A tyrosine on a surface loop sits at the centre of this site, flanked by a short strand and a helix. The target is an SCP-like extracellular protein from Alphaproteobacteria, possibly a single domain of it, and the binder is a nanobody.

Target sequence: MRILPVLAVLLLATPAAAQEPFASRVLDAHNSERAAVGTAPLTWSEPLERDAQAWAETLARKGGGLEHADQRGQGENLWMGPANAYSVEQMVAGWAAEKRYYSPGVFADVVQSGNVVGHYTQIVWRSTTEVGCAVARAAENEVLVCRYGPPGNYIGKTAY

Starting nanobody: EVQLVESGGGVVQPGGSLRLSCVASRITFSGSLMAWYRQTPGNQRDWLATIDHFGLTAYADSVKGRFTVSRDNAKNTVYLQMNSLRPEDTALYYCRDFYYGYWGQGTLVTVSS

Structure prediction before any mutation:
């Protein structure tokens, strides 16, 4: 009697199935949120990715807190935490969870009623068309930087 | 400027429980991932737990199932509930904010019979 069920069920048990490329995972996380509010999907930008990489490496080497880069005409979302503890999907979900504090309508500030909403509003910002992100690690820390073009979070405009 | 102040440390018997608090000023909790670390003499700080602004948690294997991190945004406070304490949990416990990169001064936990 062969133990076919074990072999067939575990037809490779795809343990560590190959993960989708980083860009696709980041795009899927962003575009799921955009679909939910009716804004058009973002596309990946290699120039924004390169700018994100440079800043992520800078922040990772400094080892301190988060710091926005200079005014380069790009939107920017930042994440830092312990290395190897969070997936990129969880990092983006942390930004997107700010939607529970966001009051739809004219955007007045990245902070509303004592709560940060500006990461989420950038994710769903209607006029933003491109995103590029990178992760860097140094010592015990991991940094995600995402850059957006055109930038969002203009006071007096609607996010969606 | 962000200030982080830990409290709730003390002496407890093995198997006991403690609840640590970290009170933060000027942190916007919606954008801040908060963490607990501990340190024994002569060693680097060890990461224990994190909680993000919407309550997603992560734990080091050494404390998973025994420690629970939580937050109360209305009080600008992060908690570490420590259960089933062991002598090897004796350490100085720190909270950390990843947004500004500040550390608290620490609170001492001693687990001894």

Every structure and effect described here comes from a computational prediction of the interface, not from measurement. Residues are numbered sequentially along each chain, not by an antibody scheme.

The tyrosine is target Tyr86. Around it lie binder Leu33 from CDR1 and Thr50, Leu56 and Ala58 from CDR2, while framework Trp47 covers target Pro82 and Ala85. Binder His53 and Phe54, also in CDR2, face the helix. In CDR3, Arg96 hydrogen-bonds to target Asn141, Phe98 lies along the strand, and Tyr99 pairs its backbone with that of target Leu66. Each candidate edits the parent, meaning the best design so far, and is compared with it.

The first candidate carries Leu33Ser and Thr57Val, and its predicted affinity is lower. Leu33 rests against target Trp79 and Tyr86, whereas serine makes no lasting contact, and binder Thr50 also loses its hydrogen bond to Tyr86. Position 57, in CDR2, only grazes that tyrosine either way. The likelier cause is that serine is too short to reach the aromatic rings.

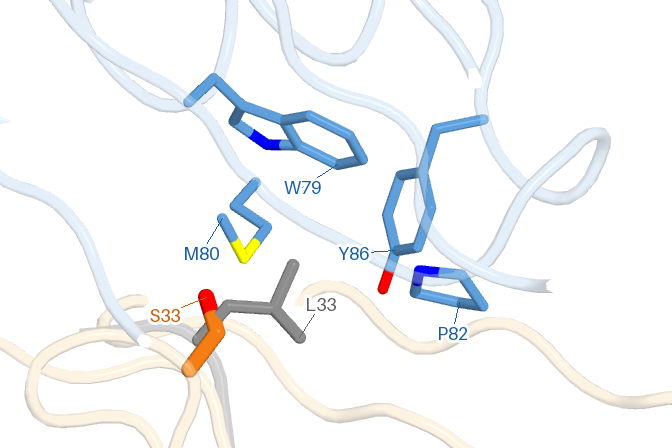
Leu33Ser, with the old side chain in gray, the new one in orange, and target Trp79, Met80, Pro82 and Tyr86 in blue. Only one of the repeated predictions is pictured each time, with dashes for its possible hydrogen bonds; the description keeps to bonds found in a majority of the models.

Gly31Arg in CDR1 with Phe54His gives much lower predicted affinity. The arginine gains contact with target Val116, which glycine hardly reaches. Phe54 covers Ala93, Gly94, Ala97 and Arg100 on the target helix, but histidine keeps only Ala97, and the bond from binder Thr50 to target Tyr86 again disappears. Either new side chain could be shifting how the loops sit.

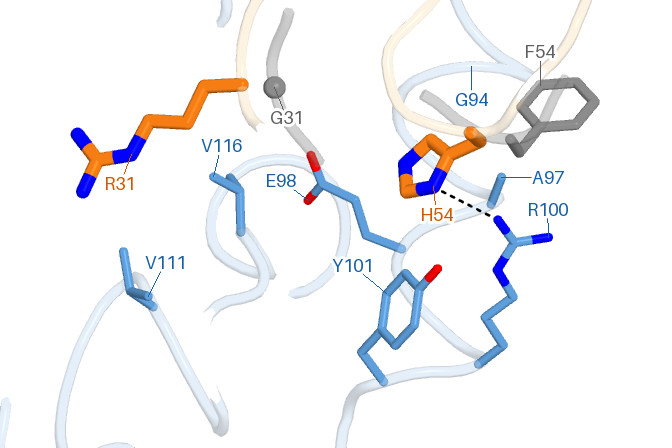
Phe54His and Gly31Arg, with target residues including Gly94, Ala97, Arg100 and Val116.

With Arg96Gln and Phe98Leu, both in CDR3, predicted affinity is much lower. This candidate cannot be placed reliably on the target, so we reason from the parent, where Arg96 bonds to target Asn141 and Phe98 lies over target Met80, Gly81 and Pro82. Glycine leaves a strand's backbone exposed, and a flat ring may cover that surface better than branched leucine.

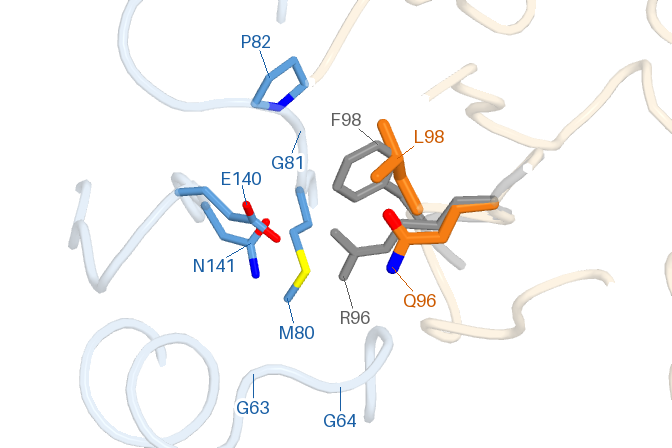
Phe98Leu and Arg96Gln laid onto the parent's pose, near target Gly63, Met80, Gly81, Pro82 and Asn141.

Pairing His53Tyr with Phe98Val also makes predicted affinity much lower, and the binding geometry becomes uncertain. In the parent, His53 hydrogen-bonds to the backbone of target Gly94, an arrangement that the longer tyrosine may be unable to copy. Valine, meanwhile, offers the target strand far less surface than phenylalanine does.

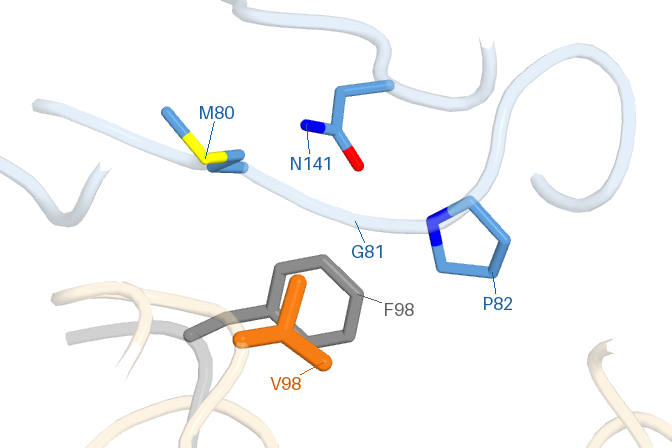
Phe98Val laid onto the parent's pose, beside target Met80, Gly81, Pro82 and Asn141.

Next come Thr50Ser and Arg96Asp, for which predicted affinity is much lower and no dependable complex emerges. Serine keeps a hydroxyl but lacks the methyl group of Thr50, which sits against target Pro82 and Tyr86. Aspartate reverses the charge at 96 and is probably too short to reach target Asn141. Either change could account for the result.

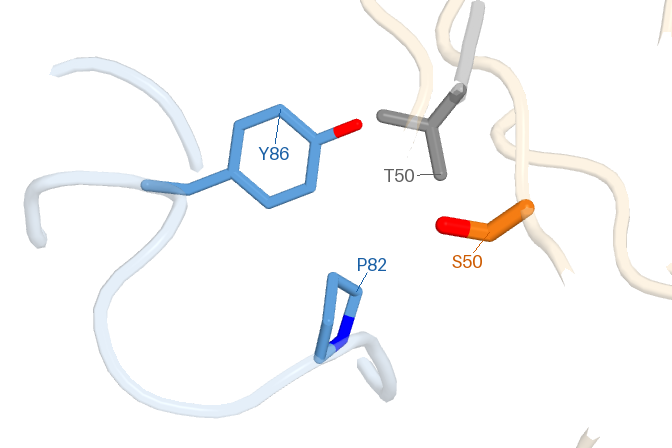
Thr50Ser beside target Pro82 and Tyr86.

The candidate with Thr50Ile and His53Arg has much lower predicted affinity, and its position on the target is unresolved. Isoleucine puts extra hydrocarbon where threonine fits beside target Pro82 and Tyr86. Arginine brings a long, charged side chain to a position that sits close against target Gly94. Crowding is plausible at both places.

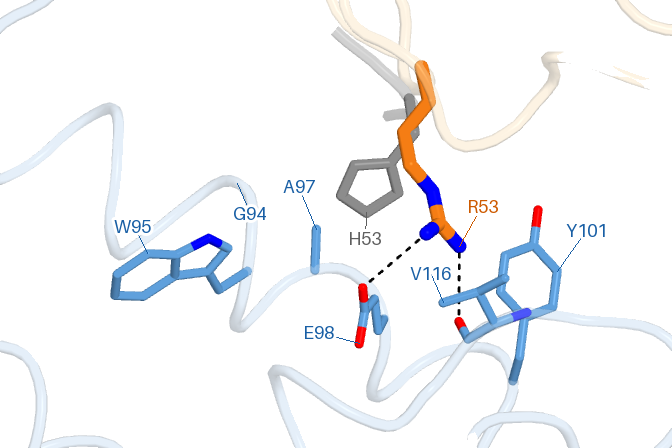
His53Arg, with target residues including Gly94, Ala97, Glu98 and Tyr101.

For His53Ser with Phe54Ser, predicted affinity is higher. The hydrogen bond to target Gly94 and the phenyl ring's packing along the helix both go, leaving serines that merely brush target Gly94, Ala97 and Arg100. Lost contacts do not explain a gain, although smaller residues here may let the rest of CDR2 settle better around target Tyr86. This candidate becomes the parent.

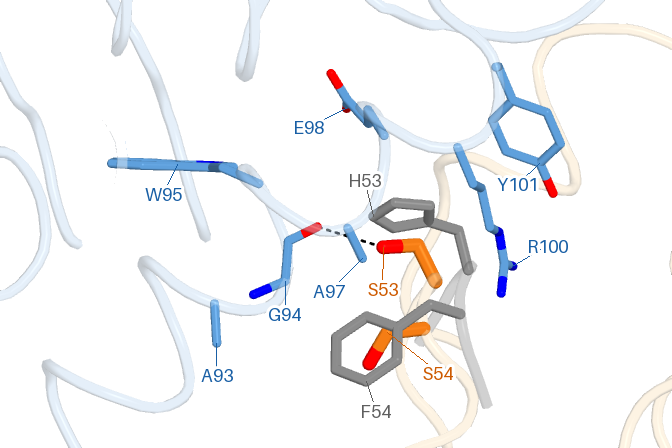
His53Ser and Phe54Ser, with target residues including Ala93, Gly94, Ala97 and Arg100.

Adding Leu33Phe and Leu56Val leaves predicted affinity much lower, with no trustworthy placement. In the parent, Leu33 fits against target Trp79 and Tyr86, where a rigid phenyl ring may be too bulky. Leu56 lies against target Tyr86 and Gln90 and bonds to the tyrosine through its own backbone. Valine is shorter and branches nearer the main chain, so it could disturb both roles.

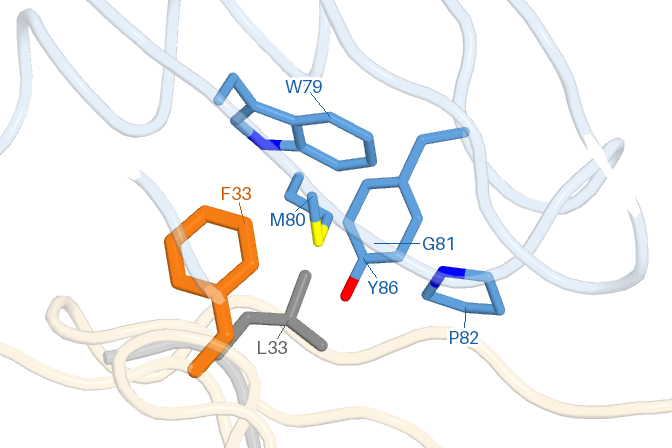
Leu33Phe among target Trp79, Met80, Gly81, Pro82 and Tyr86.

When Asp52Asn in CDR2 accompanies Phe98Met, predicted affinity is much lower. The modelled complex is too uncertain to read. Asp52 rests on target Tyr86 in the parent, and asparagine keeps its size while removing its charge. Methionine is hydrophobic but flexible, so the result hints that hydrophobicity alone is insufficient over the target strand.

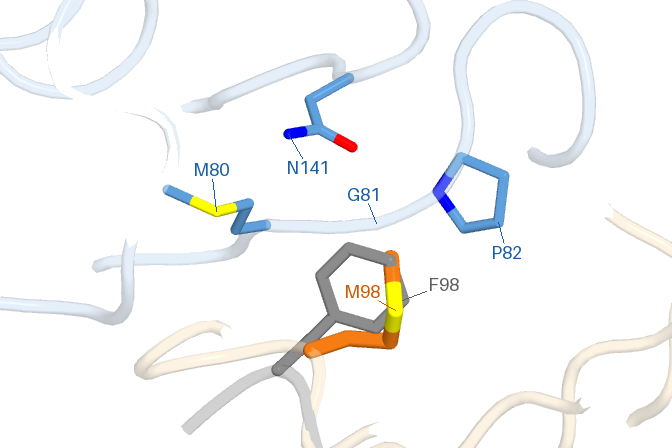
Phe98Met laid onto the parent's pose, beside target Met80, Gly81, Pro82 and Asn141.

The neighbouring CDR2 edits Thr50Val and Ile51Thr yield lower predicted affinity. Valine has threonine's shape without the hydroxyl, and it keeps target Pro82 but loses both packing and hydrogen bonding with Tyr86. Position 51 gives up its faint contact with that tyrosine. Binder Asp52 gains a bond to it, but the Leu56 backbone bond and Ala58 packing vanish, suggesting that CDR2 shifts as a whole.

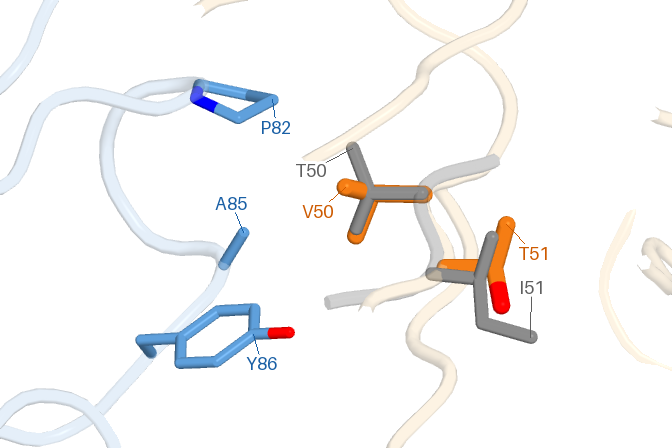
Thr50Val and Ile51Thr near target Pro82, Ala85 and Tyr86.

Combining Thr57Ser with Phe98Val sends predicted affinity much lower, and no clear binding mode remains. Thr57 makes only glancing contact with target Tyr86, whereas Phe98 covers the target strand. Valine at 98 has now fared badly with different partners, which points toward loss of the ring without isolating it.

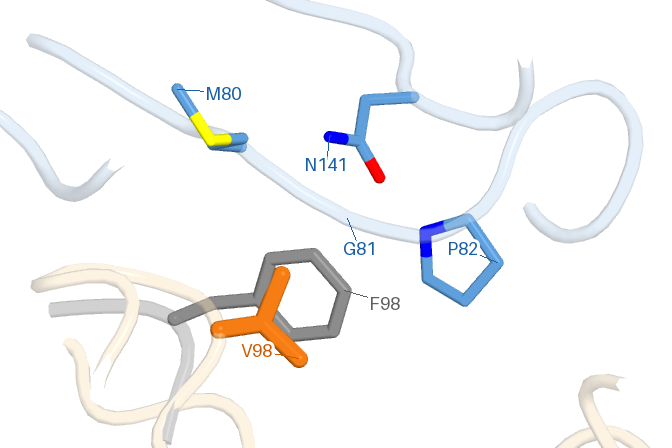
Phe98Val on the parent's pose, with target Met80, Gly81, Pro82 and Asn141.

Phe29Leu in CDR1 and Thr57Pro together give higher predicted affinity. Position 29 has no persistent target contact before or after, and 57 still only skims target Tyr86. The changes appear elsewhere: binder Leu33 reaches target Gly81, and the backbone of binder Asp52 bonds to Tyr86, while Thr50 loses its bond to it. Proline restricts backbone motion and may hold CDR2 in a useful shape, though Leu29 could also contribute. Both edits are carried forward.

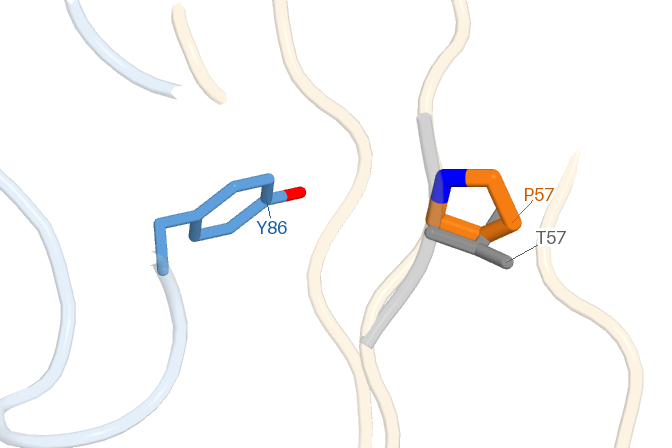
Thr57Pro beside target Tyr86.

With Thr50Gln and Ser54Pro, predicted affinity is much lower, and the nanobody finds no well-defined seat. Thr50 still nestles against target Pro82 and Tyr86 in the parent, where glutamine may be too long. Ser54 hardly meets the target helix, so any harm from proline would more likely come from distorting the CDR2 turn.

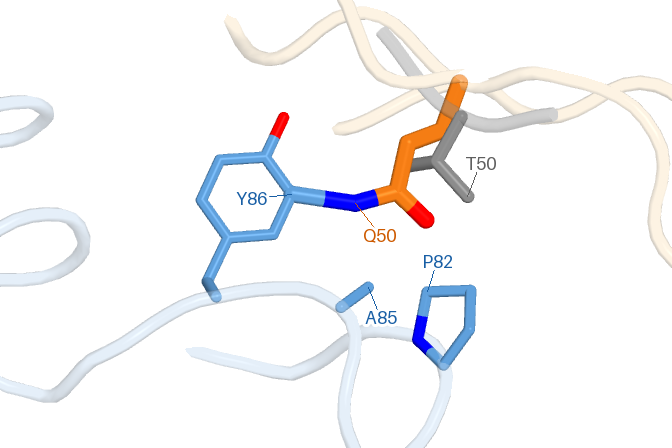
Thr50Gln near target Pro82, Ala85 and Tyr86.

A candidate bearing Leu33Gln and Tyr99Leu shows higher predicted affinity. Glutamine gives up leucine's contacts with target Gly81 and Tyr86, but stays against Trp79 and adds a hydrogen bond to the backbone of target Met80. An amide on a side chain of this length seems well suited to the strand's polar backbone. Leu99 preserves both the backbone pairing and the packing with target Leu66, so Gln33 is the likelier contributor. Both edits join the parent.

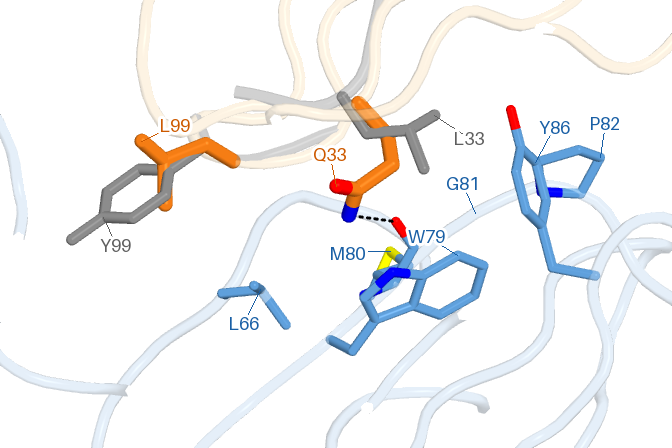
Leu33Gln and Tyr99Leu, with target residues including Leu66, Trp79, Met80 and Tyr86.

Pro57Leu plus Phe98Ile results in much lower predicted affinity, without a reliable structure to inspect. Pro57 scarcely contacts target Tyr86, but replacing it releases a constraint on CDR2. Isoleucine puts another branched side chain where the phenyl ring covers target Met80, Gly81 and Pro82, and may fit that surface poorly.

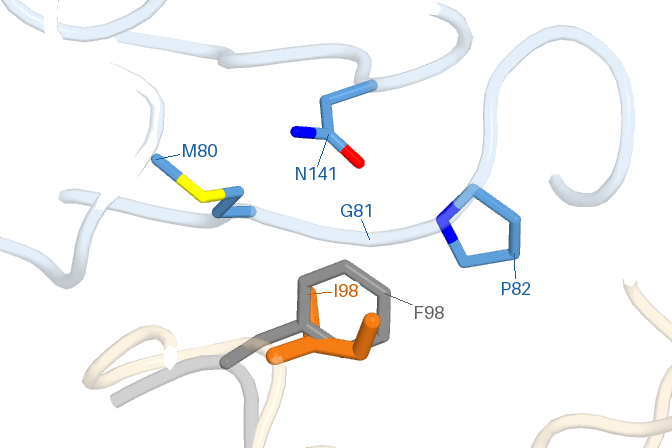
Phe98Ile laid onto the parent's pose, beside target Met80, Gly81, Pro82 and Asn141.

After Thr50Ser and Leu56Lys, predicted affinity is much lower. Serine still touches target Pro82 and Tyr86, but lacks the backbone hydrogen bond to Tyr86 that Thr50 makes in this parent. Lysine loses all of leucine's hold on target Tyr86 and Gln90, and binder Asp52 also lets go of the tyrosine. Binder Gln33 moves from target Trp79 to Tyr86, and binder Tyr37 meets target Glu140. These new contacts apparently cannot make up for the loosened CDR2.

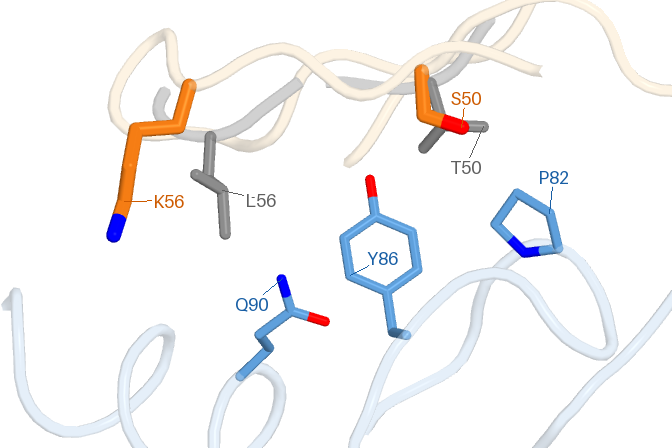
Thr50Ser and Leu56Lys near target Pro82, Tyr86 and Gln90.

For Ala58Val with Phe98Tyr, predicted affinity is lower. Valine keeps target Tyr86 and adds Ala85, while the new tyrosine covers the same strand residues as phenylalanine. The contacts do not explain the decline, though added bulk at 58 or a poorly accommodated hydroxyl at 98 might. The parent is retained.

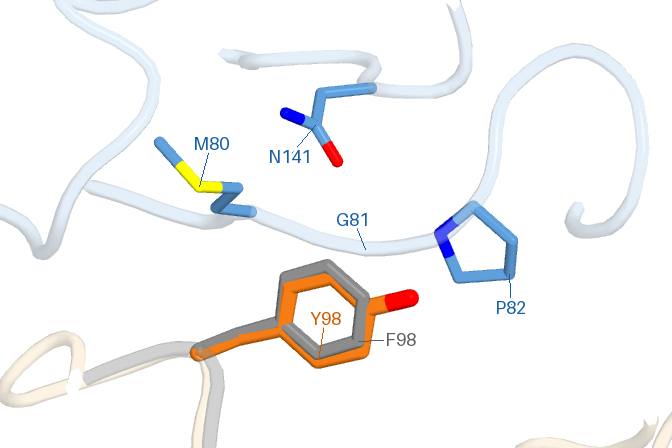
Phe98Tyr beside target Met80, Gly81, Pro82 and Asn141.

The best design overall therefore carries Phe29Leu, Leu33Gln, His53Ser, Phe54Ser, Thr57Pro and Tyr99Leu. Its predicted affinity is much higher than that of the starting nanobody, and its interface is modelled with confidence.

Final sequence: EVQLVESGGGVVQPGGSLRLSCVASRITLSGSQMAWYRQTPGNQRDWLATIDSSGLPAYADSVKGRFTVSRDNAKNTVYLQMNSLRPEDTALYYCRDFLYGYWGQGTLVTVSS

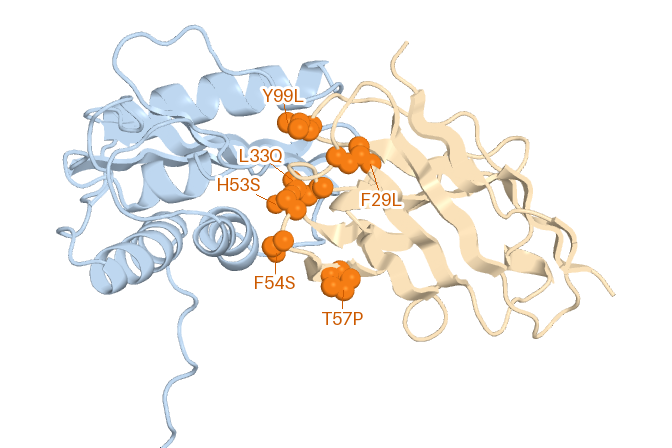
The whole final complex, with the target in pale blue, the binder in pale orange, and side chains that differ from the start as orange spheres.

The predictions favor a binder that wraps CDR2 around target Tyr86. Binder Thr50, Asp52 and Leu56 each press against it and hydrogen-bond to it through their backbones, with Ala58 alongside and Trp47 over target Pro82 and Ala85. This arrangement appears to suit a compact threonine at 50, a hydrophobic leucine at 56 and a small residue at 58. Proline at 57 and small polar residues at 53 and 54 accompany higher predicted affinity despite making little contact.

Along the target strand from Trp79 to Pro82, the predictions favor a flat phenyl ring at binder position 98 and, at 33, a medium-length side chain that can bond to the backbone, as glutamine does. Binder Arg96 supplies a long hydrogen-bond donor for target Asn141 and the Gly63 backbone. Binder position 99 pairs with target Leu66 through its main chain, and leucine suffices there.

The changes to avoid are replacing binder Phe98, Thr50 or Arg96, putting a very small or bulky residue at 33, and shortening or charging position 56. Because every candidate changes a pair of residues, each of these preferences remains an inference, best supported where it recurs with different partners, as at positions 50 and 98.